Target, L-dopachrome isomerase from Peronosporaceae: MPYASVTSNVARCSVDYSAASTAIAETLEESLGFPAQFMMVELNLDVPMILGLNDEPTAYAQVRCIGRIDAERNPKTIAALTKTISEHLKVPAERVYVVLESVKVGNWGANGTTVIPPTN

Starting binder, a nanobody numbered sequentially along its chain: QVQLVESGGGLVQAGGSLRLSCAASGLKSDIFFAGWFRQAPGKEREFVAAIFIGGSTVYADSVKGRFTISRDNSKNTQYLQMNSLKPEDTAVYYCAAIELRSWLSADPEYYWGQGTQVTVSS

Backbone model:
Amino acid sequence: MPYASVTSNVARCSVDYSAASTAIAETLEESLGFPAQFMMVELNLDVPMILGLNDEPTAYAQVRCIGRIDAERNPKTIAALTKTISEHLKVPAERVYVVLESVKVGNWGANGTTVIPPTN
Amino acid sequence: QVQLVESGGGLVQAGGSLRLSCAASGLKSDIFFAGWFRQAPGKEREFVAAIFIGGSTVYADSVKGRFTISRDNSKNTQYLQMNSLKPEDTAVYYCAAIELRSWLSADPEYYWGQGTQVTVSS
């Protein structure tokens, strides 16, 4: 049940939106172990952003997942996602920020219900 | 008709280990979620561990590092390896599962086992 939001100041017209979104989903499938078909990817381009007090190309990725986000896994997930974003959005790797957040399994909903069965 | 049957419960001394099994029959598609819950007398049923389609695992904080969930898809069986058992782990343990096809439907249906007793003596 992963969700990724990628926001960047790069122009929408300069990015193959379908290829970038698919590549992000496939990168996270490998890193997090959830099939890509359960991956929601939001790609927001043409967003006014600065990093280091300038508007050169930059991107911010926020990833939420039921588990699979911990100190052991995180370095590899961050490296893989940074590479995919940098390649597809043409953003230098040093101008890509990634935040990973683990969601308690009871706090994830889909199809009008929690992912785990209610205990009551 | 899907049926889940737990086995492997029993009495064990503190610090000991047990391995629970949950065998599923009547499945028509891949499992989306397979999990273990437990209920001590007078308490609410609580989540213990789960394994999702694709192999991702999640644990309750109280068992993290001591319990390991796994699944053998060829046998349609999920396992809970319980190590370093404590008296507070004493409970009836229930397995639960939902098929991928049911999860994607308008009316998802979870299957539950009947439970197996685990008693940890001090």

The site is mostly loops, with much nonpolar surface. The binder's CDR2 lies against target L32 to F38 and reaches I66, R68 and V105. Its CDR1, CDR3 and framework aromatics cover target M1, F38 and the tail from A110 to T119. All structures and outcomes here are computed predictions, not laboratory measurements. Every swap is in the binder and is made on the current lead, initially the starting design.

Trial 1: Which direction does predicted binding move with G54T?

Result: Downward. Binder G54, in CDR2, only grazes target G33 and P35, and the variant cannot be placed reliably. A branched threonine may crowd this close approach or restrict the loop's backbone. G54 stays.

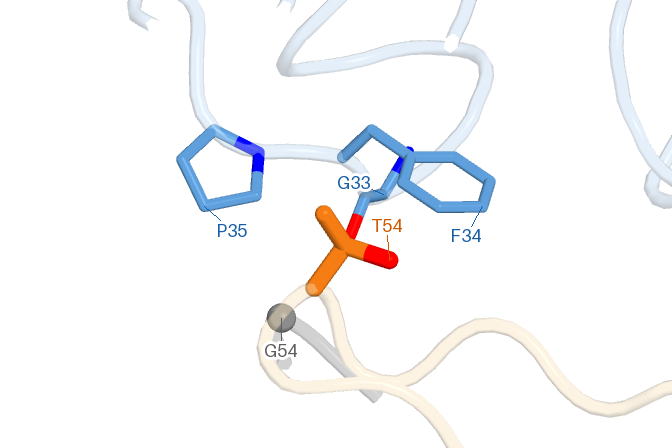
G54T overlaid on the earlier pose near target G33, F34 and P35, with the old side chain gray, the new orange and target residues blue. Dashes in these pictures mark polar contacts in a single prediction; only those that persist from model to model count as bonds in the text.

Trial 2: How would you describe the expected impact of G55T on binding?

Result: Negative, most likely. Binder G55 just brushes target G33, and threonine leaves the binding mode uncertain. Glycine can adopt backbone angles that threonine resists, which this turn may need. The swap is dropped.

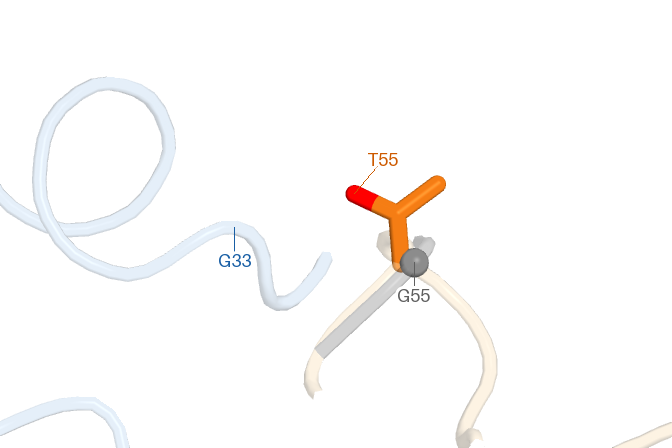
G55T overlaid on the earlier pose beside target G33.

Trial 3: In which direction does F32N+L100R push modelled binding?

Result: Sharply downward. Binder F32 in CDR1 rests against target M1 and F38, and binder L100 in CDR3 also meets F38. No dependable pose emerges for the variant. Polar and charged groups probably cover this greasy patch poorly, though either swap could be responsible. Neither is kept.

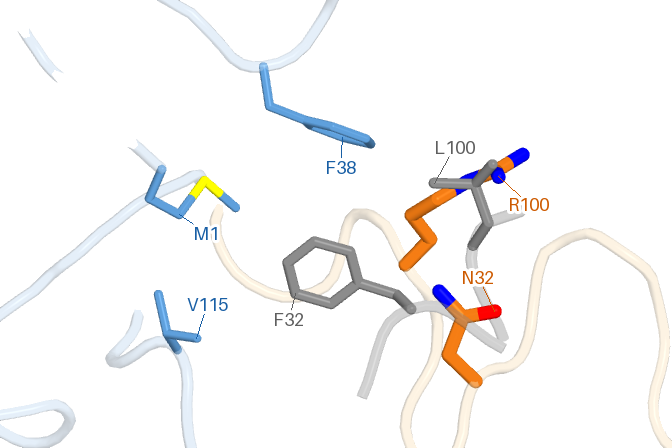
F32N+L100R overlaid on the earlier pose near target M1, F38 and V115.

Trial 4: Is the V58D variant predicted to bind more strongly?

Result: No, it appears to bind more weakly. Binder V58 in CDR2 nestles against target I66 and V105, while the aspartate variant has no well-defined position. Burying a charge against hydrocarbon is costly, a likely explanation. Valine remains.

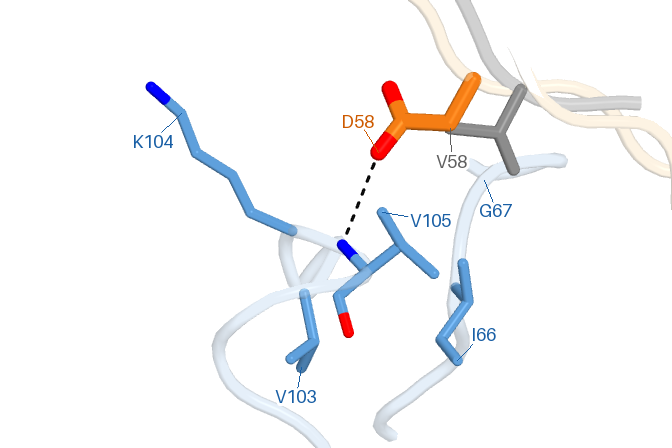
V58D with target I66, G67 and V103 to V105.

Trial 5: In predicted binding, is S56G+L100Y an improvement or a regression over the current lead?

Result: A regression. Binder S56 in CDR2 hydrogen-bonds to the backbone of target L32 and touches F34 and R68, while binder L100 leans on target F38. The variant's placement is doubtful. Glycine may offer too little surface, or tyrosine too much bulk. Both are discarded.

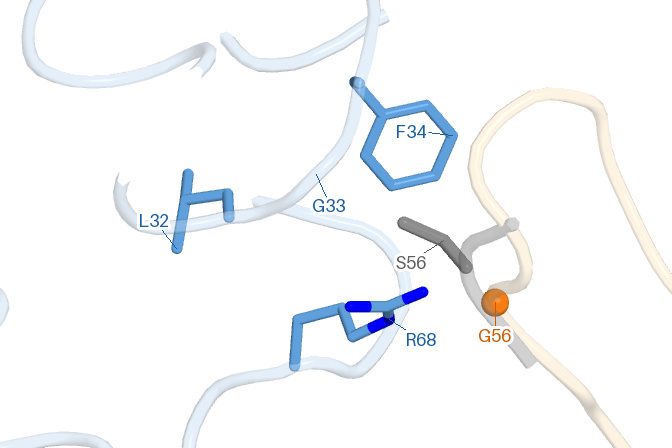
S56G with target L32, G33, F34 and R68.

Trial 6: Which way does computed binding move with T57D+W103Y?

Result: Strongly upward. Binder T57 in CDR2 has no lasting contact, whereas D57 forms a salt bridge with target R73. In CDR3, binder W103 covers target M1, A110 and V115, and the smaller tyrosine retains only M1.

Nearby, binder G55 and S56 gain backbone hydrogen bonds to target R68 and G33 respectively. S56 trades packing against R68 for G33, and binder Y110 loses its bond to the target V115 backbone. The new charge pair plausibly anchors CDR2, but the swaps are not tested separately. Both enter the current lead.

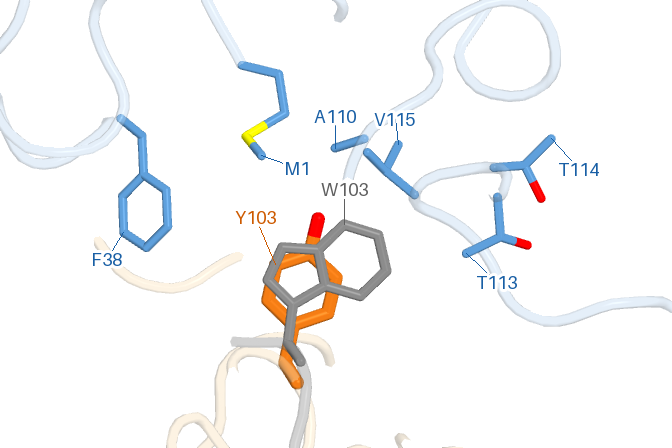
W103Y with target M1, F38, A110 and T113 to V115.

Trial 7: What is the expected impact of F52E+G55P on binding?

Result: Strongly negative, most likely. Binder F52 in CDR2 sits among target F34, I66, V105 and V115, and the backbone of binder G55 bonds to target R68. The variant finds no convincing pose. Glutamate would put a charge in a hydrophobic hollow, and proline could distort the turn. Neither carries forward.

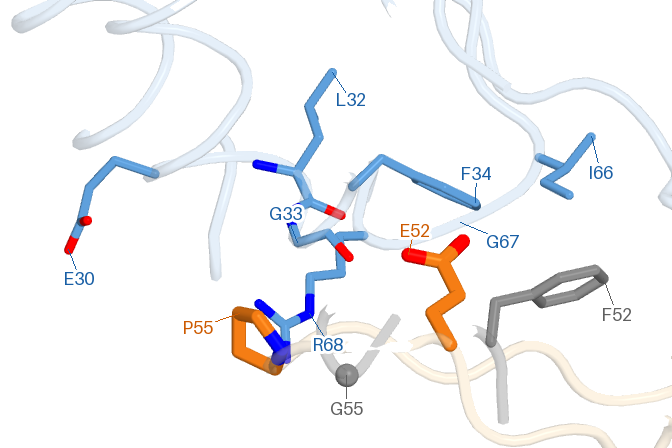
F52E+G55P overlaid on the earlier pose near target L32 to F34 and I66 to R68.

Trial 8: In which direction does D57G+V58W push predicted binding?

Result: Steeply downward. Glycine removes the carboxylate that pairs binder D57 with target R73. Tryptophan may be too large for the place binder V58 occupies against target I66 and V105. With no trustworthy pose, the causes cannot be separated. The current lead stands.

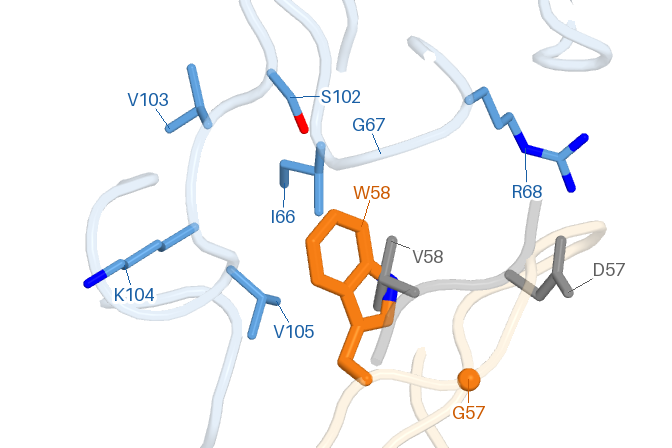
D57G+V58W with target I66 to R68 and S102 to V105.

Trial 9: Is the G54P+G55N variant predicted to bind more strongly?

Result: No, it appears to bind far more weakly. Binder G54 skims target G33 and P35, and binder G55 makes its backbone bond to target R68. The variant's position is unresolved. Together with the earlier trials here, this suggests the turn needs glycine's compactness or flexibility. Both glycines stay.

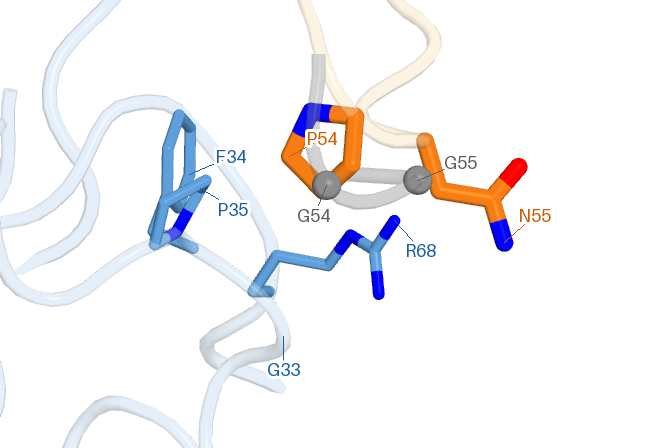
G54P+G55N with target G33, F34, P35 and R68.

Trial 10: Is S56A an improvement or a regression in modelled binding?

Result: An improvement. Alanine gives up binder S56's hydrogen bonds to the target L32 and G33 backbones, but stays against G33 and F34 and adds R68. Binder F37 gains contact with target I116, while binder I53 leaves target P35 and binder G55 loses its bond to target R68.

A methyl group may suit this snug spot better than a hydroxyl, which must shed water to fit. A56 joins the current lead.

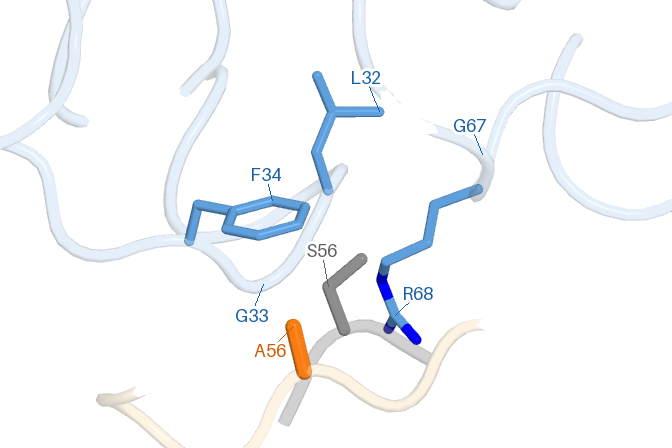
S56A with target L32, G33, F34, G67 and R68.

Trial 11: Which direction does predicted binding move with A106I?

Result: Nowhere; it stays about flat. Neither alanine nor isoleucine at this CDR3 position touches the target consistently, so the extra hydrocarbon presumably has nothing to cover. A106 is retained.

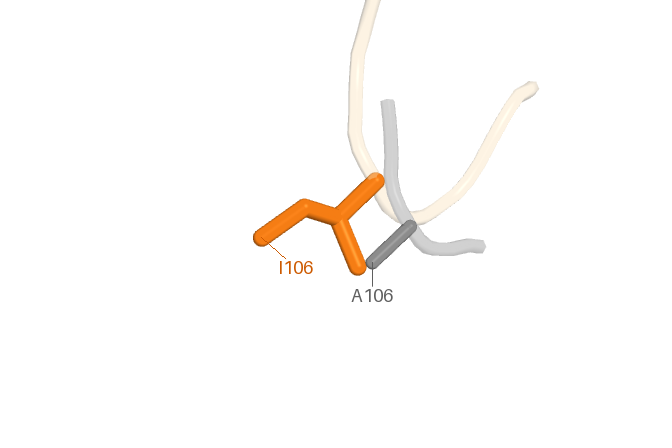
A106I, with no target residue close enough to draw.

Trial 12: How would you describe the computed impact of A56L+L100G on binding?

Result: Negative, most likely. Compared with binder A56, leucine keeps target F34 and R68, loses G33 and reaches I66 and G67. At binder position 100, glycine hardly meets target F38, which leucine covered.

Binder R45 and I53 pick up target T119 and P35 respectively, but binder F52 loses target F34 and I66, and binder F47 loses target V105. L56 may displace these aromatics, though uncovering F38 could matter as much. Neither swap is kept.

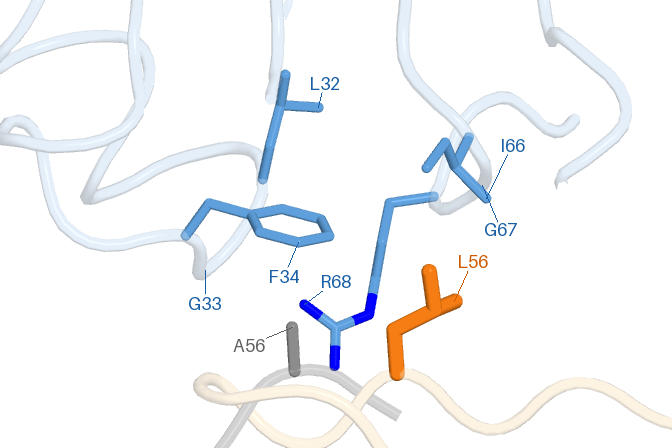
A56L with target L32 to F34 and I66 to R68.

Trial 13: In which direction does Y103W+P108R push expected binding?

Result: Nowhere; it roughly stays put. Binder Y103, by now making a backbone hydrogen bond to target N111, exchanges it for tryptophan's contact with A110 and V115. Binder P108 in CDR3 only brushes target N111, whereas arginine lies against N111 and T113 and bonds to the A110 backbone. Binder Y110 loses target I116. Gains and losses may cancel, and the current lead is unchanged.

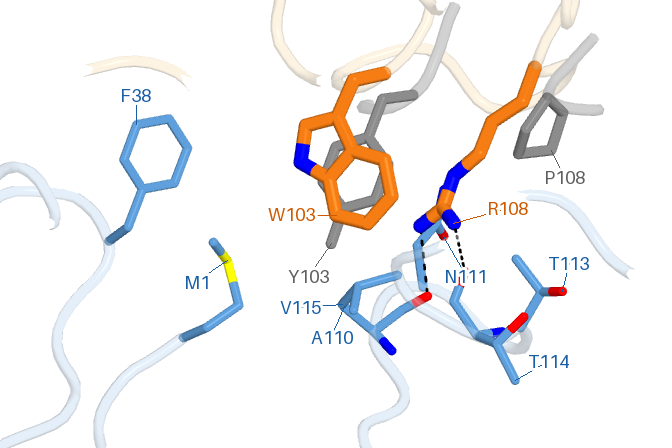
Y103W+P108R with target M1, F38, A110, N111 and T113 to V115.

Trial 14: Is the F33S+F52L variant predicted to bind more strongly?

Result: No, it appears to bind much more weakly. Binder F33 in CDR1 covers target I116 and P117, while serine instead bonds to the V115 backbone. Leucine at binder position 52 keeps target V115 and touches M1, but lacks phenylalanine's reach to F34 and I66.

The pose shifts: binder F32 gains target A110, N111 and T113, binder A56 leaves target G33 and R68, and binder S105 loses its bond to target N111. The lost aromatic surface probably outweighs the new contacts. Both phenylalanines remain.

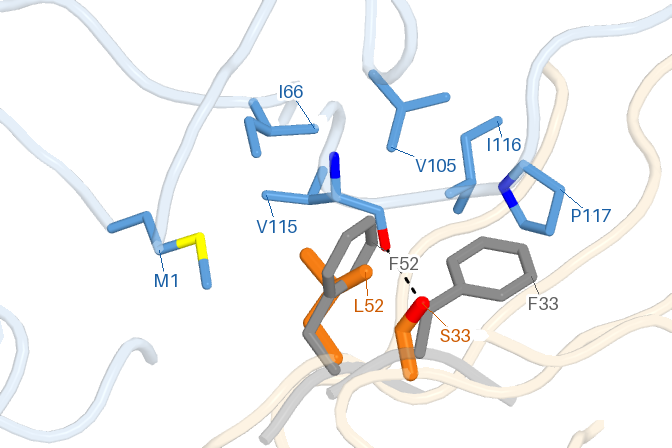
F33S+F52L, with the old binder overlaid on the new pose, near target M1, I66, V105 and V115 to P117.

Trial 15: In predicted binding, is I98V+Y103R an improvement or a regression?

Result: An improvement. Binder I98 in CDR3 has no persistent contact, yet the smaller valine meets target P117. Binder R103 keeps the backbone bond to target N111, lies against A110, and hydrogen-bonds to the A110 backbone and to both backbone and side chain of T113. Binder F32 gains target V115, binder R45 gains target T119, and binder Y110 loses target I116.

Arginine's long reach and hydrogen-bond donors seem suited to this loop's oxygens, although valine may share the credit. Both pass into the current lead.

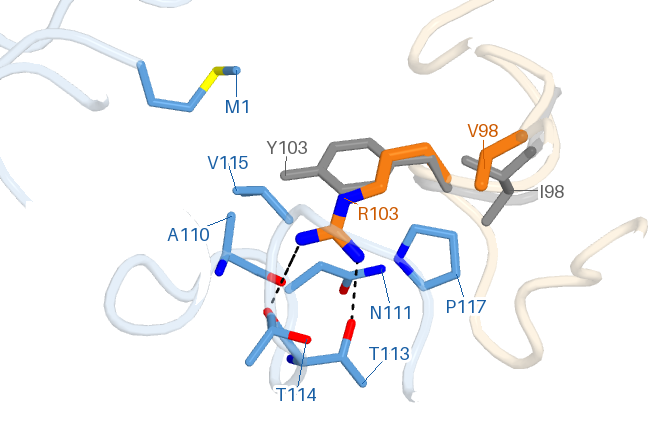
I98V+Y103R with target M1, A110, N111, T113 to V115 and P117.

Trial 16: Which way does modelled binding move with F52V+I53W?

Result: Far downward. Binder F52 spans target M1, F34, I66, V105 and V115, and binder I53 adjoins target F38. The variant cannot be positioned with any certainty. Valine probably underfills the hollow, and tryptophan may crowd F38. Both are set aside.

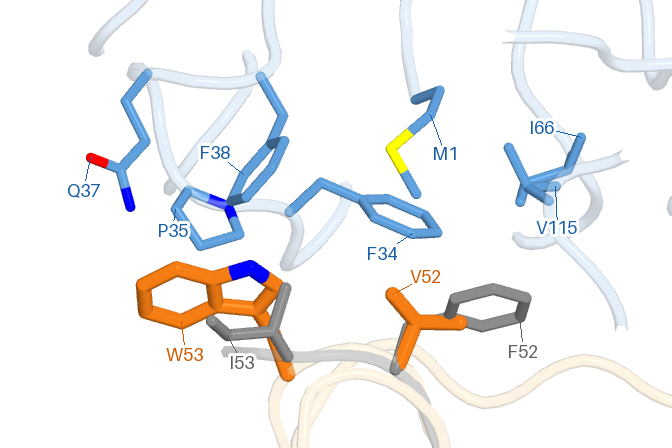
F52V+I53W overlaid on the earlier pose near target M1, F34, P35, F38, I66 and V115.

The best design overall carries S56A+T57D+I98V+W103R and is predicted to bind far better than the start: QVQLVESGGGLVQAGGSLRLSCAASGLKSDIFFAGWFRQAPGKEREFVAAIFIGGADVYADSVKGRFTISRDNSKNTQYLQMNSLKPEDTAVYYCAAVELRSRLSADPEYYWGQGTQVTVSS

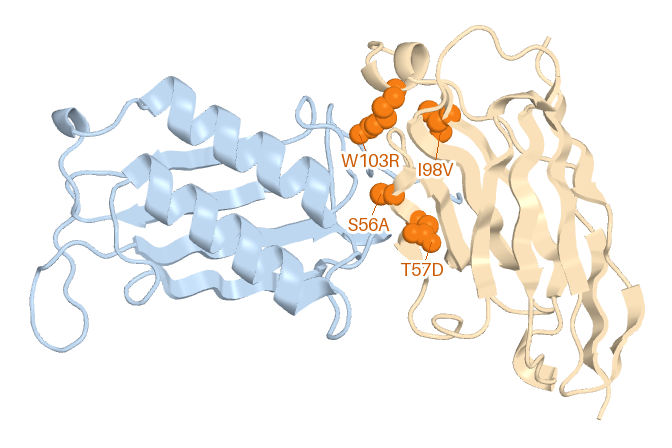
The final complex, with the target pale blue, the binder pale orange and side chains that differ from the start as orange spheres.

What does this target want from a binder? The predictions favor a nonpolar core. Binder F52 fills the hollow around target F34, I66, V105 and V115, with a modest hydrophobic V58 beside it. Binder F32, I53 and L100 cover target F38, while binder F33, F37, F47, V98, Y110 and W112 line target I116 to T119. In CDR2, the favored turn has glycines at 54 and 55 and a small alanine at 56.

Around that core, the predictions favor polar groups with partners. Binder D57 faces target arginines, pairing with R73 at first and with R68 in the confidently modelled final complex, where binder K64 also pairs with target D70. Binder R103 bonds to the target's A110 to T113 loop. D57 and R103 each arrive with a second swap, so their individual worth is inferred.

The predictions argue against charges in the core, smaller replacements for its phenylalanines, and bulk or proline in the CDR2 turn, though much of that evidence comes from paired swaps. Added hydrocarbon that misses the target, as at binder position 106, brings no predicted gain.